# Substitutions in a minibinder against glycosyl hydrolase ecdE

The target is glycosyl hydrolase ecdE from Scleractinia, the stony corals, and the sequence used may be one domain of the protein. The site consists of β-strands and adjoining loops, rich in lysine and arginine, with histidine and valine among them.

Target sequence: MGRGRGDVGTLMFIAEVEETCKFDFEAGIYDWEKTGSAFNNQPTYGDNPTARNRGQHANQQGRWWIGGAEDRPSISVTAGKMQGDAPKGTLTSPYFRIIGGHISFLIGGGCDIKTVRAELIIGNKVVRHATGECNETMKRKAWNVHGYVGRRARVKLVDFSSAGWGHINFDDLKGDISCS

Starting 64-residue minibinder: QKKKKYSAEEKAELAAQEDAFLDELAAETSSGEDGDDGDGKRINYEKLTNAQLKQLQFFEEALQ

The two are predicted to dock like this:
């Protein structure tokens, strides 16, 4: 009803814009590649930290997210059920093409980049890193990827820690990326 | 407390510096013997020093 004041068309000359994609886990992780056991119970449903009275809400987009310490793979499981920090493993996205300068995502959980991190991988080389802040609440972070426009890439979540904070929280990977 | 903003030209220079730094980390920290079959080396994150970790954090923040 009041939306679409319609003047955007004069700003939108025609750079051809490829269809973008996002990875919000609302339909699962079946197209992501897993190793180890850390991601066997993912994605997880709901704001489980709040259900445990953690005081550090998840801040997920939608209902489903990667919560590496969580064990709520269906709505029927008790809210707040945990798998804890012991499991290790990786979770790697399908390939996508970088089509512009920015990729963003929600990330939280552990903060020791040696063992808990998100990696942007191009040509078998890690070109960007991110980690949480030792807080369950995810915050939006971004990668500047202007120099990689045209390249194929994937995101890999790494959890190689069984110590406290040995988990990664992740959601809503999006930006200037194309899955087509 | 405020993050320094970098121009596009400065970010291009920082990205090249990061690329060289990551190659150096891979060369310095890889186990080498069994992984050097022509595919290039990978970083052994367990061997990173605190100074190297701080440098990774700097690039993460600067290249957003």
């Amino acid at each position: 009803m009041g939306r679409g004041r319609g003047d955007v068309g004069t700003l939108m000359f025609i750079a051809e814009v490829e269809e973008t994609c996002k990875f919000d886990f609302e339909a699962g992780i079946y197209d992501w590649e897993k190793t180890g056991s850390a991601f066997n119970n993912q994605p997880t449903y709901g704001d489980n930290p709040t259900a445990r009275n953690r005081g550090q809400h998840a801040n997920q987009q939608g209902r489903w997210w990667i919560g590496g310490a969580e064990d709520r793979p269906s709505i029927s499981v008790t809210a707040g059920k945990m798998q804890g920090d012991a499991p290790k493993g990786t979770l790697t996205s399908p390939y996508f093409r970088i089509i512009g300068g920015h990729i963003s995502f929600l990330i939280g959980g552990g903060c020791d980049i040696k063992t808990v991190r998100a990696e942007l991988i191009i040509g078998n080389k890690v070109v960007r890193h991110a980690t949480g802040e030792c807080n369950e609440t995810m915050k939006r972070k971004a990668w500047n990827v202007h120099g990689y426009v045209g390249r194929r890439a994937r995101v890999k979540l790494v959890d190689f820690s069984s110590a406290g904070w040995g988990h990664i929280n992740f959601d809503d990977l999006k930006g200037d990326i194309s899955c087509s | 407390q405020k993050k320094k903003k970098y121009s596009a030209e400065e970010k291009a220079e920082l990205a090249a510096q990061e690329d060289a730094f990551l190659d150096e980390l891979a060369a310095e920290t890889s186990s080498g013997e069994d992984g050097d079959d022509g595919d290039g080396k990978r970083i052994n994150y367990e061997k990173l020093t605190n100074a190297q970790l701080k440098q990774l954090q700097f690039f993460e923040e600067a290249l957003q």

All structures are computed, and every verdict on binding comes from a prediction rather than a measurement.

In the starting model, the binder's first helix pairs acidic side chains with target Lys125 and Arg128. A connecting loop reaches target Lys114, and the second helix runs past target His129 toward Asn144. Each step alters the best design so far and is compared with it.

## Step 1: Glu46 to Val, Leu48 to Gln

In the binder's loop, Glu46 grazes target Lys114, and Leu48 makes a backbone hydrogen bond to it. Assuming the binder acquires both substitutions, the complex is predicted to be far less stable. The variant has no reliable placement on the target. The loop may lose the shape that presents its backbone to the lysine, though neither substitution can be blamed alone.

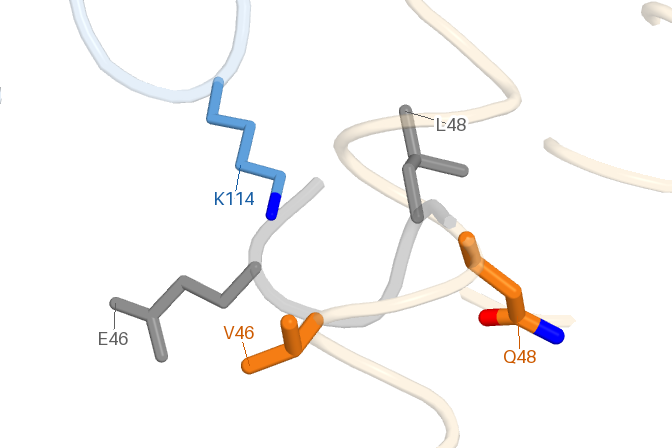
Leu48 to Gln and Glu46 to Val near target Lys114, overlaid on the earlier pose, with old side chains gray, new ones orange and target residues blue. The close-ups each come from a single predicted structure, whose polar contacts are dashed; the text follows the consensus of the predictions, so the two can differ.

## Step 2: Gln57 to Leu

Binder Gln57, in the second helix, has no lasting contact with the target. With leucine here, the predicted association seems to deteriorate sharply. No dependable bound arrangement emerges, and the contacts do not explain why.

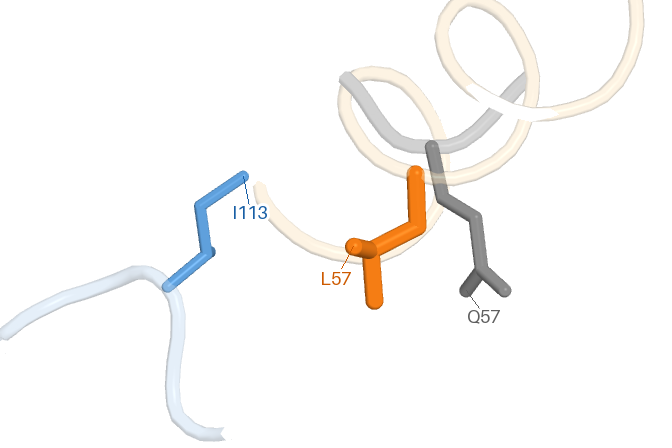
Gln57 to Leu beside target Ile113.

## Step 3: Asn50 to Asp

Binder Asn50, also in the second helix, has no regular partner on the target. The Asp50 variant is predicted to bind about as tightly as the best design so far and is not kept. Aspartate likewise finds no partner, which probably leaves its charge with little effect.

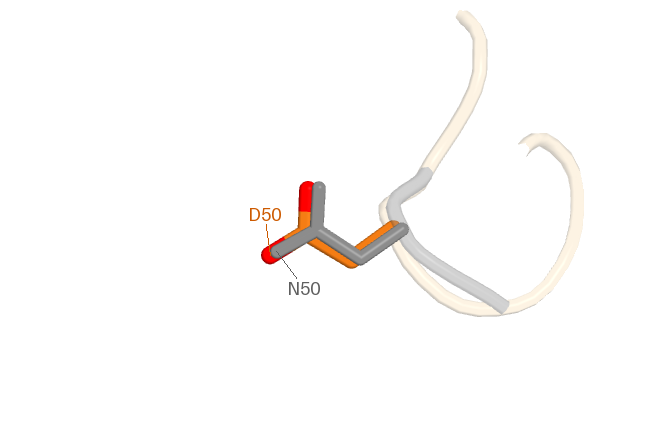
Asn50 to Asp, with no target residue near enough to draw.

## Step 4: Glu60 to Phe, Gln64 to His

Glu60, in the binder's second helix, rests against target His129 and Ala130 and forms a salt bridge with Lys141. The binder's terminal Gln64 brushes target Ala142 and Asn144. From what the model says, the pair likely diminishes binding greatly. The binder's position becomes uncertain. Phenylalanine cannot keep the salt bridge, a plausible cost, although the histidine may also contribute.

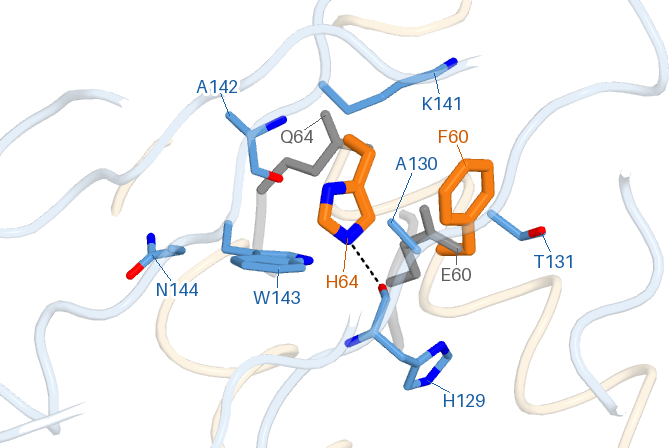
Glu60 to Phe and Gln64 to His near target His129, Ala130, Lys141 and Asn144.

## Step 5: Ala15 to Leu, Glu18 to Asp

On the binder's first helix, Ala15 lightly touches target Arg128, and Glu18 forms a salt bridge with it. Assuming the binder acquires both substitutions, the modelled complex will be less stable. Asp18 keeps the bridge, while Leu15 only skims target Arg128, Asn144 and Gly147. Among other shifts, binder Leu22 trades target His129 for Lys125, suggesting that the helix settles differently.

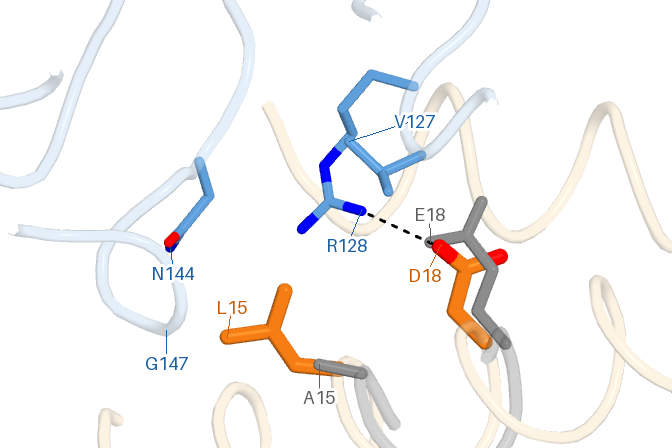
Glu18 to Asp and Ala15 to Leu near target Val127, Arg128, Asn144 and Gly147.

## Step 6: Ala15 to Val, Leu63 to Ser, Gln64 to Lys

Binder Ala15 and Gln64 make only glancing contacts, whereas Leu63 lies against target Arg128 and shares a backbone-to-backbone hydrogen bond with Asn144. With these substitutions, the modelled association seems to deteriorate greatly. Val15 gains packing against target Asn144, but Ser63 loses the leucine's packing and hydrogen bond. Lys64 sits against target Lys141, so repulsion between like charges may add to the loss.

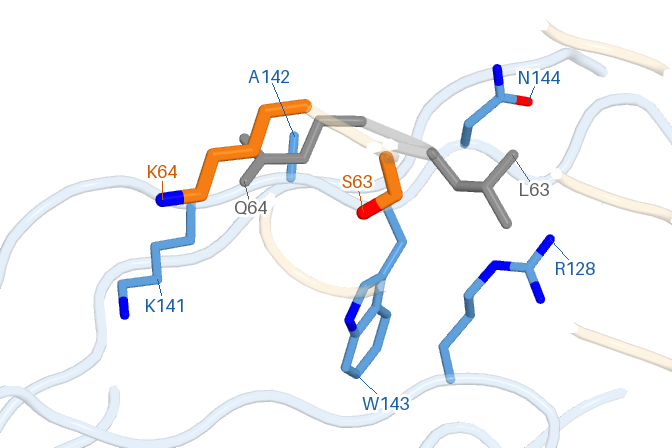
Leu63 to Ser and Gln64 to Lys near target Arg128, Lys141 and Asn144.

## Step 7: Leu22 to Ile, Leu48 to Glu, Glu60 to Lys

Leu22, in the binder's first helix, covers target Val127 and His129. Binder Leu48 bonds to target Lys114, and Glu60 pairs with target Lys141. This variant is predicted to bind far less tightly than the best design so far. It finds no convincing position. Reversing the charge at position 60 beside a basic surface is a likely contributor, though it is not tested separately.

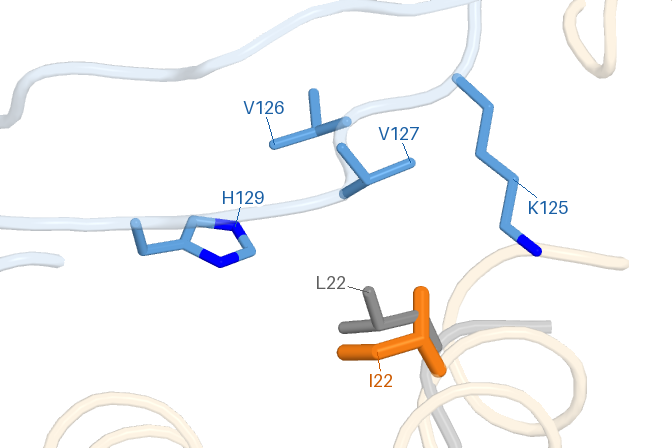
Leu22 to Ile, overlaid on the earlier pose, near target Lys125, Val127 and His129.

## Step 8: Leu53 to Asp, Leu63 to Gln

These leucines of the binder's second helix lean on target Lys114 and Arg128, respectively. From what the model says, replacing both likely diminishes binding severely. The new contacts cannot be assigned reliably. Lysine and arginine have hydrocarbon stems beneath their charged tips, and polar replacements may cover those stems poorly.

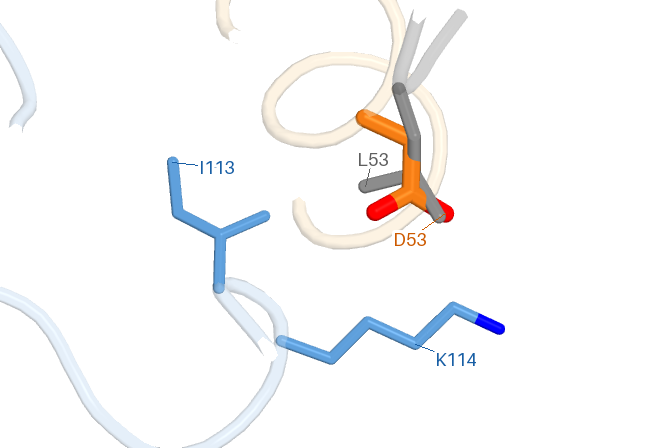
Leu53 to Asp, overlaid on the earlier pose, near target Ile113 and Lys114.

## Step 9: Glu9 to Ala, Ala16 to Lys

Neither of these residues in the binder's first helix touches the target consistently. Assuming the binder acquires both substitutions, the complex is expected to be more stable, and both are carried forward. Ala9 and Lys16 also lack steady partners on the target, so direct contacts do not explain the gain.

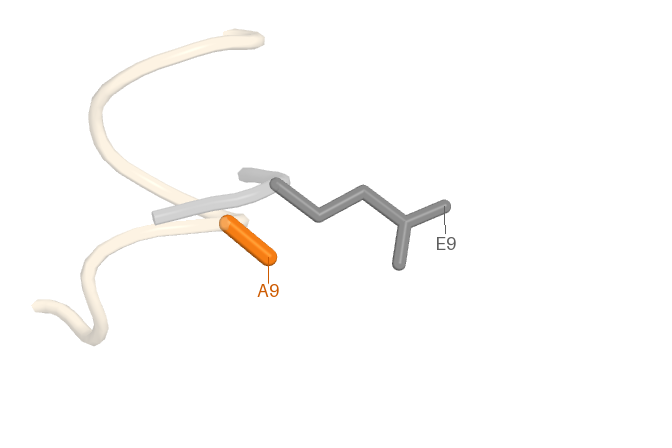
Glu9 to Ala, with no target residue near enough to draw.

## Step 10: Lys11 to Leu

Binder Lys11, in the first helix, just reaches target Asn144. With leucine here, the predicted association seems to improve, and the substitution is kept. Leu11 touches Asn144 just as lightly, but binder Asp19 adds a backbone hydrogen bond to target Lys125, and binder Leu63 regains packing on target Arg128 that had lapsed. Removing a positive charge near this basic site may help the helix settle.

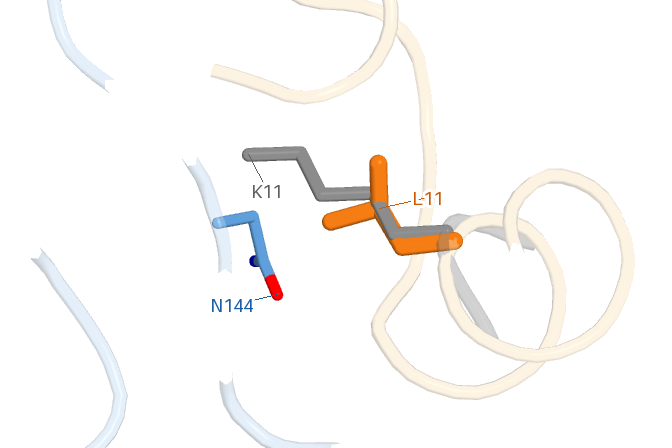
Lys11 to Leu beside target Asn144.

## Step 11: Glu18 to Leu, Leu53 to Val, Gln57 to Leu

Binder Glu18 forms the salt bridge with target Arg128, Leu53 rests on target Lys114, and Gln57 has no lasting contact. The variant is predicted to bind more tightly than the best design so far, and all three substitutions are carried forward.

Leu18 now packs against target Arg128, while binder Leu63 ceases to. Val53 keeps the contact with target Lys114, and Leu57 grazes target Ile113. Nonpolar packing may therefore stand in for the salt bridge, although no single substitution can take the credit. Leu57 was strongly unfavorable alone in step 2, so its effect apparently depends on the surrounding sequence.

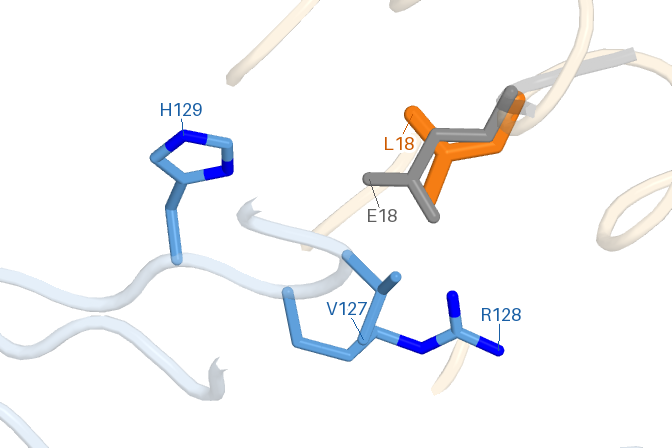
Glu18 to Leu near target Val127, Arg128 and His129.

## Step 12: Tyr45 to Phe, Val53 to Gln, Glu60 to Pro

Tyr45, in the binder's loop, nestles against target Lys114, Arg117 and His129 and hydrogen-bonds to the histidine. Binder Val53 contacts target Lys114. Binder Glu60 now lies against target Arg128 and His129, with hydrogen bonding to the histidine that includes its backbone. From what the model says, these substitutions likely diminish binding greatly. No trustworthy complex results. Phenylalanine lacks the tyrosine hydroxyl, and proline removes the carboxylate and may distort the helix, so lost bonding around His129 is a plausible cause.

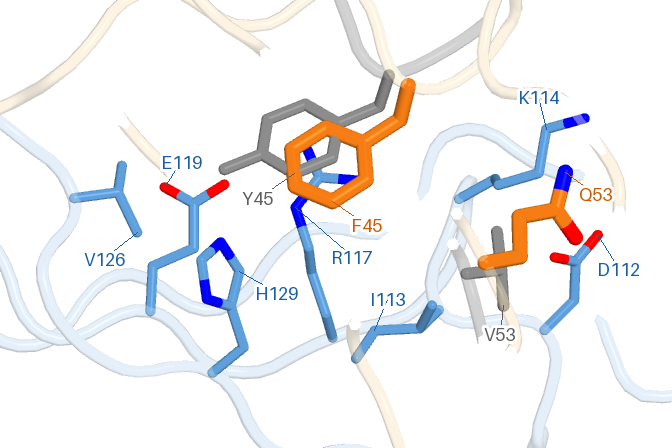
Tyr45 to Phe and Val53 to Gln, overlaid on the earlier pose, near target Lys114, Arg117 and His129.

## Step 13: Ala15 to Lys, Asp23 to Arg, Glu60 to Asp

Binder Ala15 brushes target Arg128, Asp23 on the same helix forms a salt bridge with target Lys125, and Glu60 bonds to target His129. Assuming the binder acquires all three substitutions, the computed complex will be far less stable. Its geometry is unresolved. The new positive charges probably repel the target's basic residues, and the shorter Asp60 may fall short of the histidine.

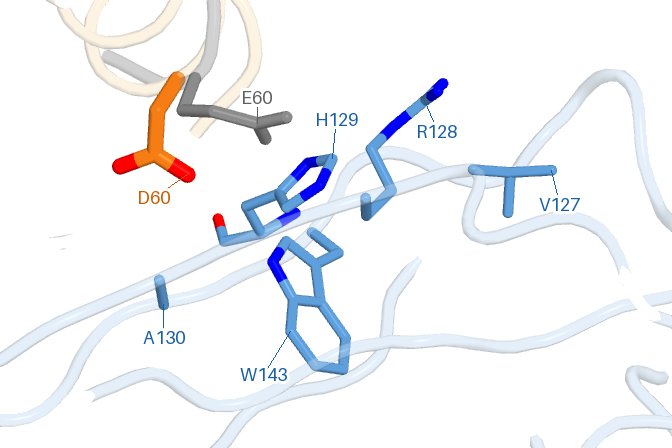
Glu60 to Asp, overlaid on the earlier pose, near target Arg128, His129 and Ala130.

## Step 14: Asp19 to Glu, Leu22 to Met, Glu60 to Met

Asp19, in the binder's first helix, holds target Lys125 through a salt bridge and a backbone hydrogen bond. Binder Leu22 and Glu60 meet target Val127 and His129, respectively. With these substitutions, the predicted association seems to deteriorate steeply. The binder cannot be placed with confidence. Methionine cannot reproduce the hydrogen bonding of Glu60, and the longer side chains at 19 and 22 may also fit poorly.

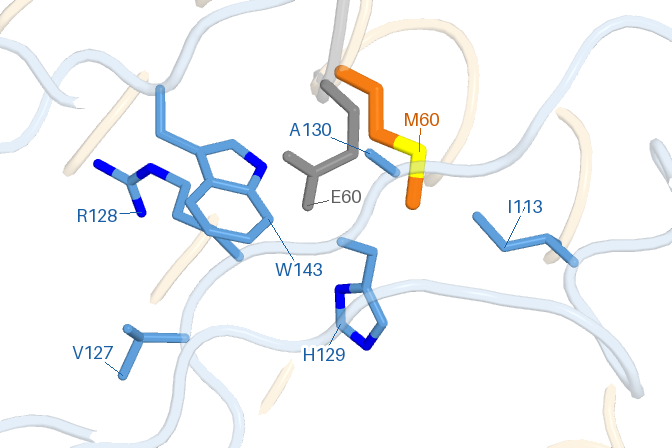
Glu60 to Met, overlaid on the earlier pose, near target Arg128, His129 and Trp143.

## Step 15: Asp39 to Asn

Asp39 lies in the binder's loop without persistent target contact. The Asn39 variant is predicted to bind about as tightly as the best design so far and is not adopted. Asparagine only skims target Asn124, probably too lightly to matter.

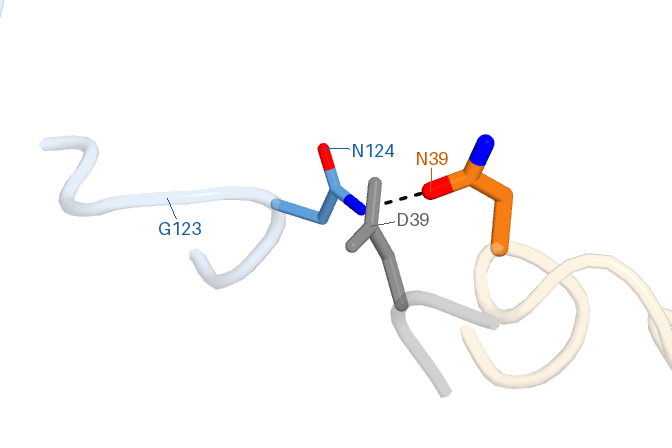
Asp39 to Asn near target Gly123 and Asn124.

## Step 16: Ala15 to Asn

Binder Ala15 makes marginal contact with target Arg128. From what the model says, asparagine likely has little effect on binding, and alanine stays. Asn15 does hydrogen-bond to the arginine, but the bond may only repay the cost of displacing water.

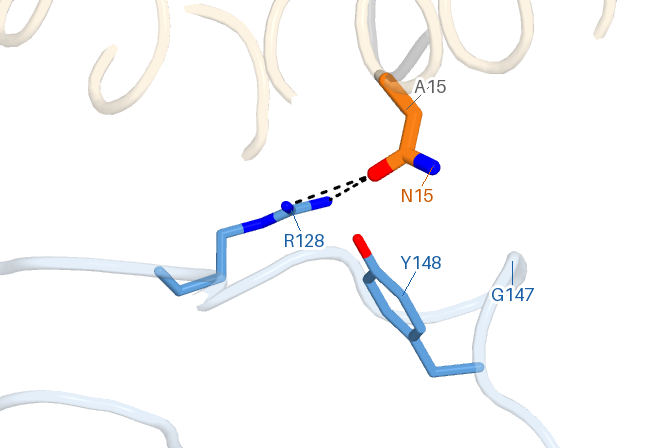
Ala15 to Asn near target Arg128, Gly147 and Tyr148.

## The resulting design

The best design overall comes from step 11. It carries Glu9 to Ala, Lys11 to Leu, Ala16 to Lys, Glu18 to Leu, Leu53 to Val and Gln57 to Leu. It is predicted to bind far better than the starting design, and its interface is modelled with confidence.

Final sequence: QKKKKYSAAELAELAKQLDAFLDELAAETSSGEDGDDGDGKRINYEKLTNAQVKQLLFFEEALQ

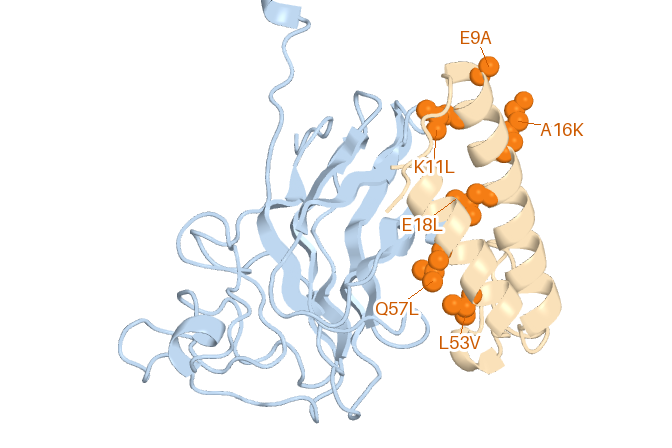
The whole final complex, with the target pale blue, the binder pale orange and side chains that differ from the start as orange spheres.

## What this target wants from a binder

The predictions favor a binder that meets this basic surface with both acidic and nonpolar side chains. On the first helix, Asp19 and Asp23 pair with target Lys125, while Leu18 and Leu22 cover target Arg128 and Val127. Leucine is preferred to lysine at binder position 11. Target Lys114 is met by the backbone and side chain of binder Leu48 and by leucine or valine at position 53.

Around target His129, the favored arrangement is hydrogen bonding from binder Tyr45 and Glu60, with packing from Leu56. Every variant replacing Glu60 is predicted to bind far worse, although each carries other substitutions too. At the binder's end, Leu63 bonds backbone to backbone with target Asn144, and Gln64 rests on target Ala142.

The predictions argue against positive charges facing target Lys125, Arg128 or Lys141, and against polar replacements at binder positions 48, 53 and 63, though this evidence comes from combined substitutions. Adding a peripheral contact through asparagine at position 15 or 39 brings no clear predicted gain.